Side-chain changes in a minibinder against a MarR family transcriptional regulator

A tryptophan in a loop is the most distinctive residue of this site on a MarR family transcriptional regulator. Nearby lie a histidine-bearing helix and a second helix that presents three arginines. The binder is a helical protein of 91 residues.

Target sequence: MVVKTYTQAELVAQPIGYWTGAAYRAVVGRIRADLAAEQLAQPHWWILNHVAGAPGTWDRAGLTGKLAPFDDQDTDFAAVFDNLEDRGWLVAAPDGTLTLSEAGEQGRLRARTRGRHAHEQMHEGVTPDEYAATLTVLRRVIDNLGGDSDLP

Starting binder sequence: SDIFKEKVKELWEEFYKIMGEKNRDEEWKKKLEELYEKVKDAWSKVYRLLKKSKGALSPEARKKYLDIAKMAFTLMEAIEDALEEYERKNA

A model of the two together, with the target as the first chain:
């Protein structure tokens, strides 16, 4: 992959706020587009992954409580659960605990595969050293401005 | 603290060390395969605790163990992705 080459002087003159915003939009836009291709949004994806990681332990109330603080879209979680159950991907036991059907696990894995391809594309022409250096700079900038620079 | 949480943290640290190695040969692959089995074992233990303790744990304890199970499952998938990439590049 070849990007346009700029001098160091040209790059140093660029505003970091524009570029962090542009990168966020490109990355998150690709994630959401890949999910939409499977007729999913991020809340569907979060539910599928949590249930896959601990089958027969989560129920709707528990997952809604876990996920709502991270939701920035005023999601109707009941509708999301209904959608996943209606498509036959999510199965509720009589006690309300959730598992994924075979179709649900295969759908989750298809979405995971799209995410893997997106990750590979994002890293084309980017060495591990370059990626680590970029994150190190971002963490320092965040720290200088009083933000939380610790790994999540 | 919690012995499960500390174990999963140690496994993540081991993963980062392996991923930072310069030479990704058959020995590197074997290290990841061995790590995967350790993570799977840790996940299985937490998962069995969650299943055996159904209804007996406080909401706070249950949330903690569900979070630990998620951390372990995420690491299992990260190792799977690394191994798949290795196989593709060495096919």
């Amino acid at each position: 992959m070849v990007v346009k080459t700029y001098t160091q002087a040209e790059l140093v003159a660029q505003p970091i706020g524009y570029w962090t915003g542009a990168a966020y939009r490109a990355v998150v836009g690709r994630i959401r587009a890949d999910l939409a291709a499977e007729q999913l949004a991020q809340p569907h994806w979060w539910i599928l992954n949590h249930v896959a990681g601990a089958p027969g332990t989560w129920d709707r109330a528990g997952l809604t409580g876990k996920l709502a603080p991270f939701d920035d879209q005023d999601t109707d979680f009941a509708a999301v659960f209904d959608n996943l159950e209606d498509r036959g991907w999510l199965v509720a036991a009589p006690d309300g605990t959730l598992t994924l059907s075979e179709a649900g696990e295969q759908g989750r894995l298809r979405a995971r595969t799209r995410g893997r391809h997106a990750h590979e594309q994002m890293h084309e022409g980017v060495t591990p050293d370059e990626y680590a250096a970029t994150l190190t700079v971002l963490r320092r900038v965040i720290d200088n401005l009083g933000g939380d620079s610790d790994l999540p | 603290s919690d012995i499960f949480k500390e174990k999963v943290k140690e496994l993540w640290e081991e993963f980062y060390k392996i991923m930072g190695e310069k030479n990704r040969d058959e020995e590197w692959k074997k290290k990841l395969e061995e790590l995967y089995e350790k993570v799977k074992d840790a996940w299985s233990k937490v998962y069995r605790l969650l299943k055996k303790s159904k209804g007996a744990l406080s909401p706070e304890a249950r949330k903690k163990y569900l979070d630990i199970a998620k951390m372990a499952f995420t690491l299992m998938e990260a190792i799977e992705d690394a191994l798949e990439e290795y196989e593709r590049k060495n096919a």

All structures and outcomes here come from computational prediction, and none has been tested experimentally. Each step is compared with the template, the best design up to that point.

At the start, the binder's second helix lays W43 and Y47 against the target stretch from G53 to T57. Its third helix runs from the target's W58 to the arginines R108, R112 and R116.

Step 1 makes P59K in the binder's third helix, where the proline has no steady contact with the target. Computed binding goes down sharply, and no reliable complex is obtained. Contacts do not explain this, although the proline may help shape the start of the helix.

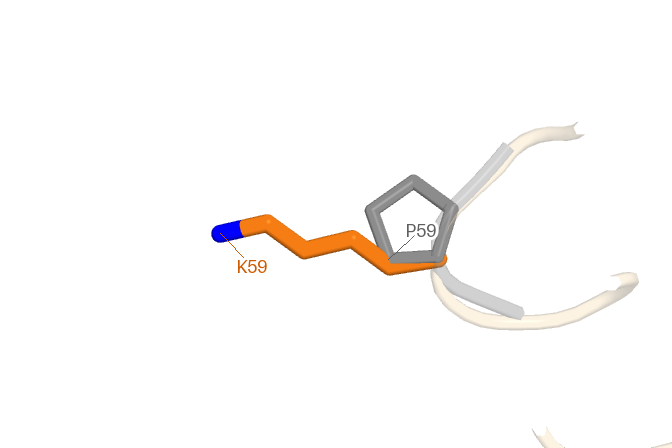
P59K overlaid on the template pose, with no target residue close enough to draw; close-ups show old side chains in gray, new ones in orange and target residues in blue. These views use one predicted model apiece and draw its polar contacts as dashes; only those that persist from model to model count as bonds in the text.

Step 2 introduces K63E at another third-helix position without a steady contact. The change is predicted to be neutral and is not kept. The glutamate forms a salt bridge with target K66, perhaps too exposed to solvent to add much.

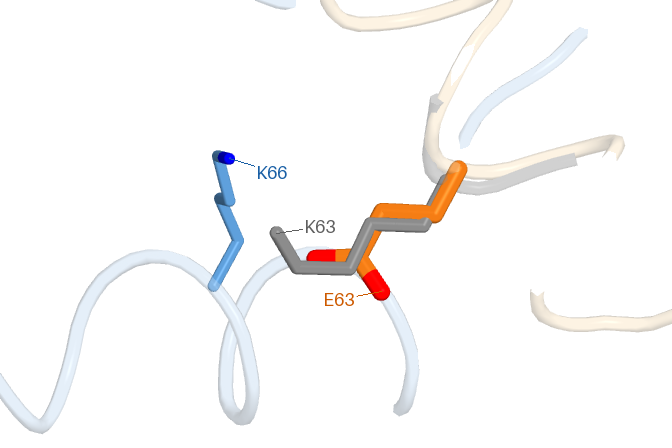
K63E beside target K66.

Step 3 combines L66A and R88Y, at opposite ends of the third helix. Binder L66 packs against target W58, and R88 pairs with target E120. Predicted binding is far weaker, with no dependable placement of the binder. Losing either the hydrophobic cover or the ion pair could be responsible.

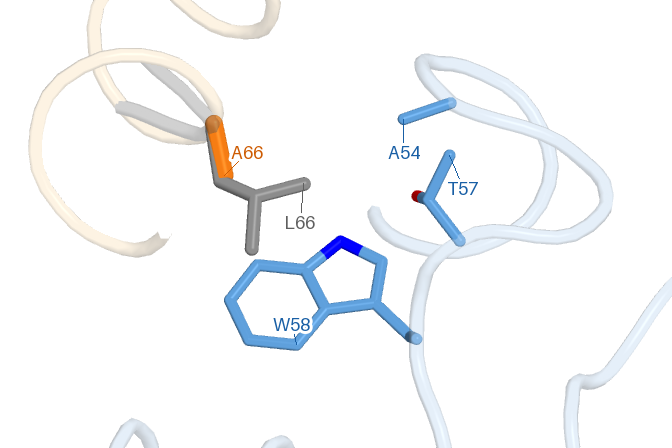
L66A overlaid on the template pose, with target A54, T57 and W58.

Step 4 changes two binder loop residues, K22P and K54N. K22 has no steady contact, while K54 forms a salt bridge with target D95. The pair is expected to reduce affinity greatly, and the binding mode becomes uncertain. Asparagine lacks the charge for that bridge and proline may strain its loop, but the two effects cannot be separated.

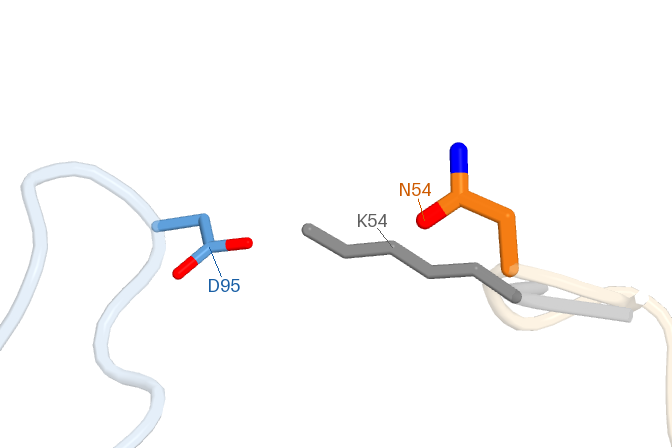
K54N overlaid on the template pose, with target D95.

Step 5 is F73W, midway along the third helix, where the phenylalanine rests on target A52, G53 and R108. Predicted affinity decreases steeply, and the binder has no well-defined position. The larger indole may not fit a surface that lies so close to the target backbone.

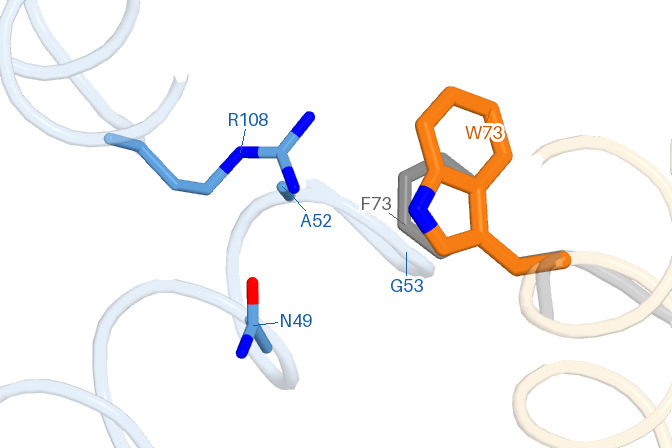
F73W overlaid on the template pose, with target N49, A52, G53 and R108.

Step 6 pairs D67W with E77D in the same helix. Binder D67 forms a salt bridge with target K66, while E77 bridges R108 and R112 and also packs and makes a backbone hydrogen bond with R112. The combination is predicted to be strongly deleterious, leaving no trustworthy complex. Tryptophan removes a charge and aspartate shortens the reach of another, and either could account for the loss.

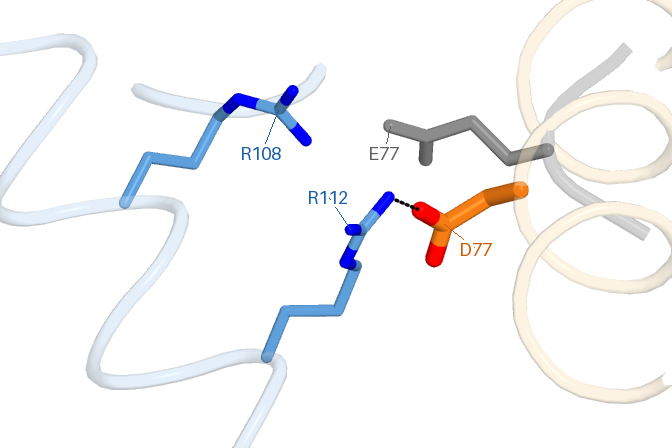
E77D with target R108 and R112.

Step 7 makes K7R in the first helix together with K63E. Neither lysine contacts the target steadily. Computed binding goes up, and both changes enter the template. E63 again pairs with target K66, whereas R7 stays out of contact. Since K63E alone was neutral, the gain may come from R7 or from the combination, and the contacts do not explain it.

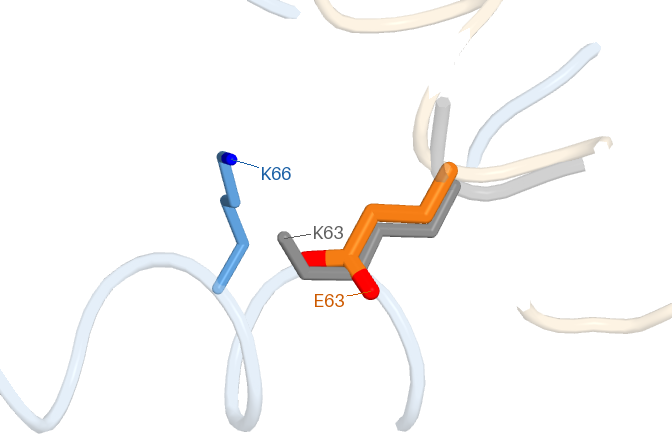
K63E, made together with K7R, beside target K66.

Step 8 makes L66Q, replacing the binder leucine that lies on target W58. Predicted binding is much weaker, and no convincing arrangement emerges. In this template, a polar amide may be a poor substitute for the leucine's hydrophobic contact.

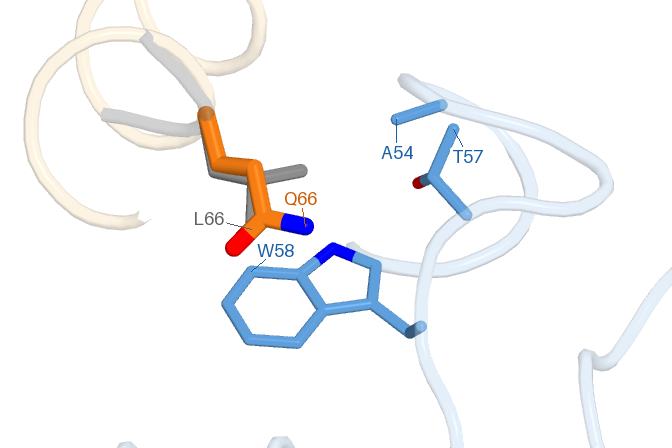
L66Q overlaid on the template pose, with target A54, T57 and W58.

Step 9 introduces K70V one helical turn further along, where the lysine packs against target H50. The change is expected to enhance affinity and is carried forward. Valine retains H50 and also touches W58, although binder W43 stops packing on G53. A compact, uncharged side chain probably suits these two rings better than a long, flexible cation.

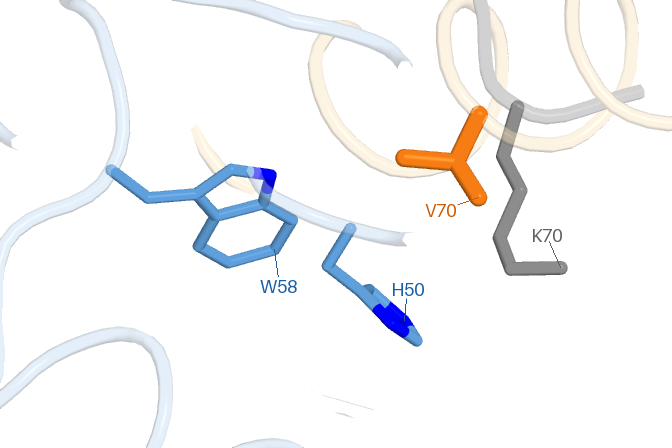
K70V with target H50 and W58.

Step 10 combines E77R and E84H. Binder E77 engages target R108 and R112, and E84 in this template pairs with R116. Computed binding drops a long way, with no reliable docking of the binder. Two acids are removed opposite the arginines and a positive charge is added, so repulsion is a plausible cause, though neither change is isolated.

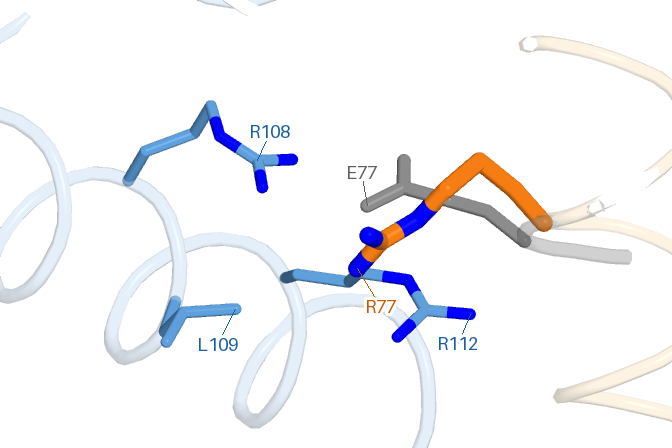
E77R with target R108, L109 and R112.

Step 11 returns to L66Q, with the binder leucine now packing on target T57 and W58. Predicted affinity increases, and the glutamine joins the template. It preserves both packing contacts and adds hydrogen bonds to T57, including its backbone. Binder L50 gains contact with T57 and V70 with G53, while K51 loses a hydrogen bond to the backbone of target G56.

The only sequence difference from step 8 is K70V, so the effect of glutamine depends on that neighbor. Valine may supply enough nonpolar packing to let position 66 take a polar role.

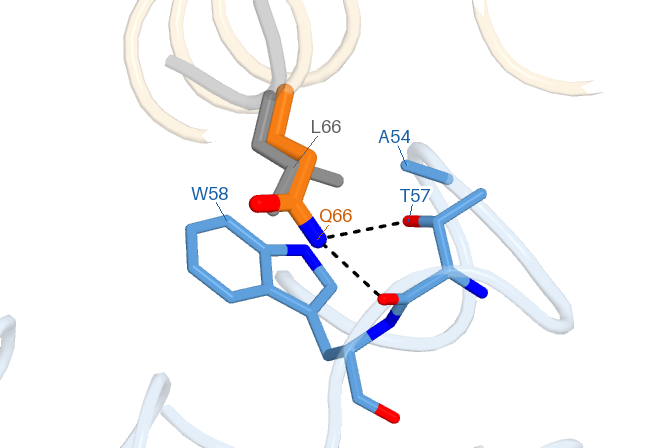
L66Q with target A54, T57 and W58.

Step 12 makes V70Y, where the valine now touches target H50 and G53. Predicted binding is about the same, and valine stays. Tyrosine packs on N49 and H50, while binder R62 loses its hydrogen bond to the T57 backbone. The position seems to accept a large ring, with gains and losses roughly cancelling.

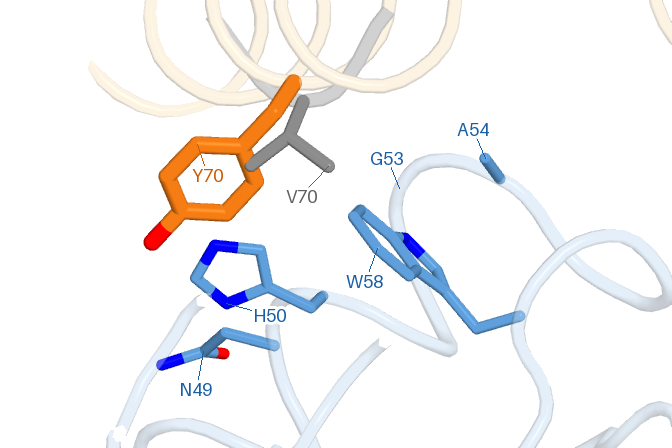
V70Y with target N49, H50, G53, A54 and W58.

Step 13 is E84D, shortening the binder acid that pairs with target R116. Computed binding is essentially unchanged, and the template is retained. Aspartate makes no steady contact, which suggests that this bridge is dispensable, perhaps because binder D81 also serves R116.

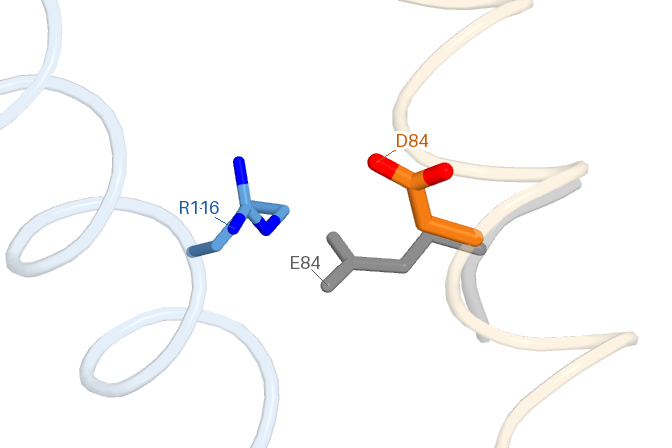
E84D with target R116.

Step 14 introduces E77K at the binder glutamate that bridges target R108 and R112. The change is predicted to be deleterious and is discarded. Lysine still packs on R112, but both salt bridges are gone and its charge sits close to R108. The loss is therefore likely to be electrostatic.

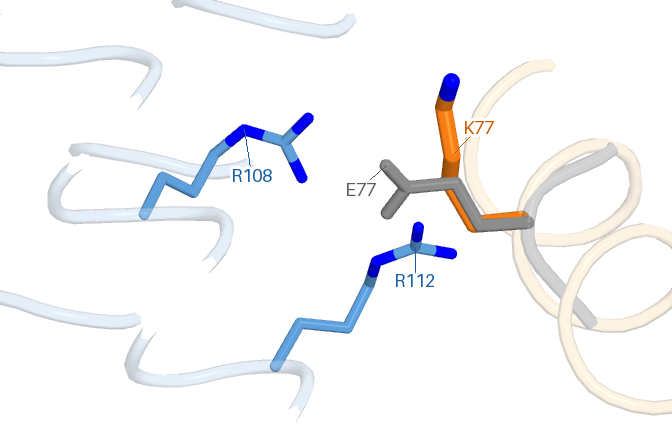
E77K with target R108 and R112.

Step 15 makes L49I in the second helix, at a residue with no steady target contact. Predicted affinity holds level, so leucine remains. Isoleucine is also out of contact, as might be expected of so conservative a swap. Elsewhere, binder E63 packs on target K66 and R62 loses its bond to the T57 backbone.

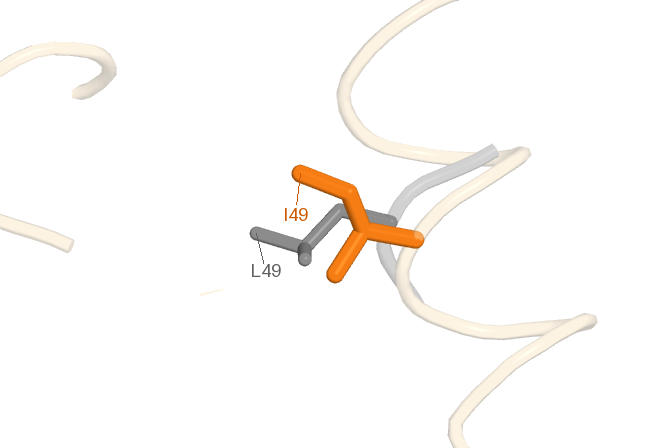
L49I, with no target residue close enough to draw.

Step 16 combines F73Y with E84D. Binder F73 lies on target A52, G53 and R108, and E84 pairs with R116. Together they are predicted to be neutral, and neither is adopted. Tyrosine keeps A52 and G53 but not R108, and aspartate only grazes R116. As E84D alone was neutral, the site appears to tolerate an added hydroxyl, in contrast to the wider indole tried on the starting design.

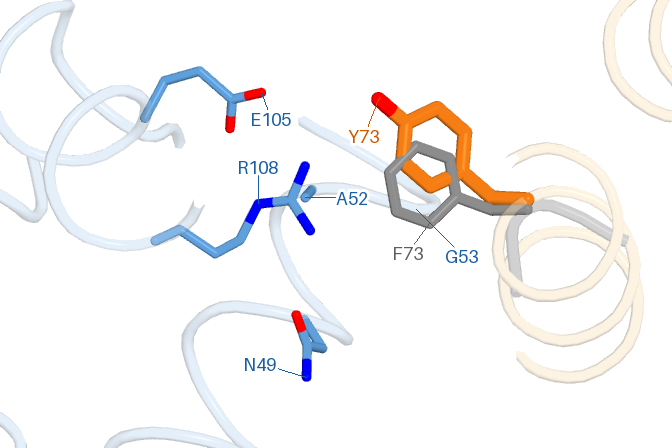
F73Y with target N49, A52, G53, E105 and R108.

Step 17 makes K22S at the binder loop lysine that has no steady contact. No appreciable change in affinity is expected, and the template stands. Serine makes no steady contact either. Lysine thus seems unnecessary here, though this does not settle whether proline was tolerated in step 4.

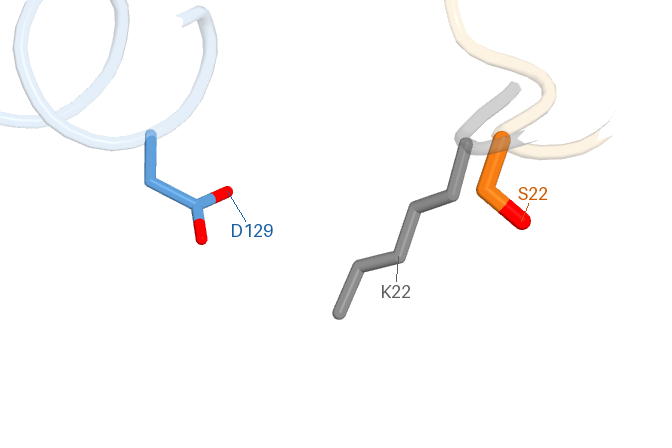
K22S with target D129.

The best design is the one from step 11, carrying K7R, K63E, L66Q and K70V. Its interface is modelled with confidence, and its predicted binding is far stronger than that of the starting design.

Final binder sequence: SDIFKERVKELWEEFYKIMGEKNRDEEWKKKLEELYEKVKDAWSKVYRLLKKSKGALSPEAREKYQDIAVMAFTLMEAIEDALEEYERKNA

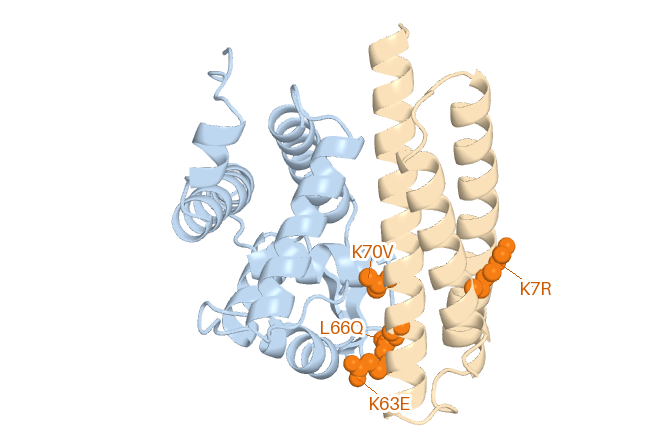
The final complex, with the target in pale blue, the binder in pale orange and the side chains that differ from the start as orange spheres.

Around the target's H50 and tryptophan loop, the predictions favor close packing combined with hydrogen bonds to the backbone. Binder position 70 does well with an uncharged valine or tyrosine. Position 66 prefers glutamine when valine is at 70, but leucine when lysine is there. Position 73 suits a single aromatic ring against target A52 and G53. Binder W43, Y47 and R62 bond to the backbone of target G53, P55 and T57, although their individual importance is untested.

Opposite the target arginines, the predictions favor acids, with the clearest evidence for binder E77. E80 and D81 add further bridges, while E84 can be shortened at little computed cost. Binder K54, D67 and R88 pair with target D95, K66 and E120, and are prudent to keep, though each was altered only alongside another change. The predictions argue against a positive charge at 77, tryptophan at 73 and lysine in place of P59.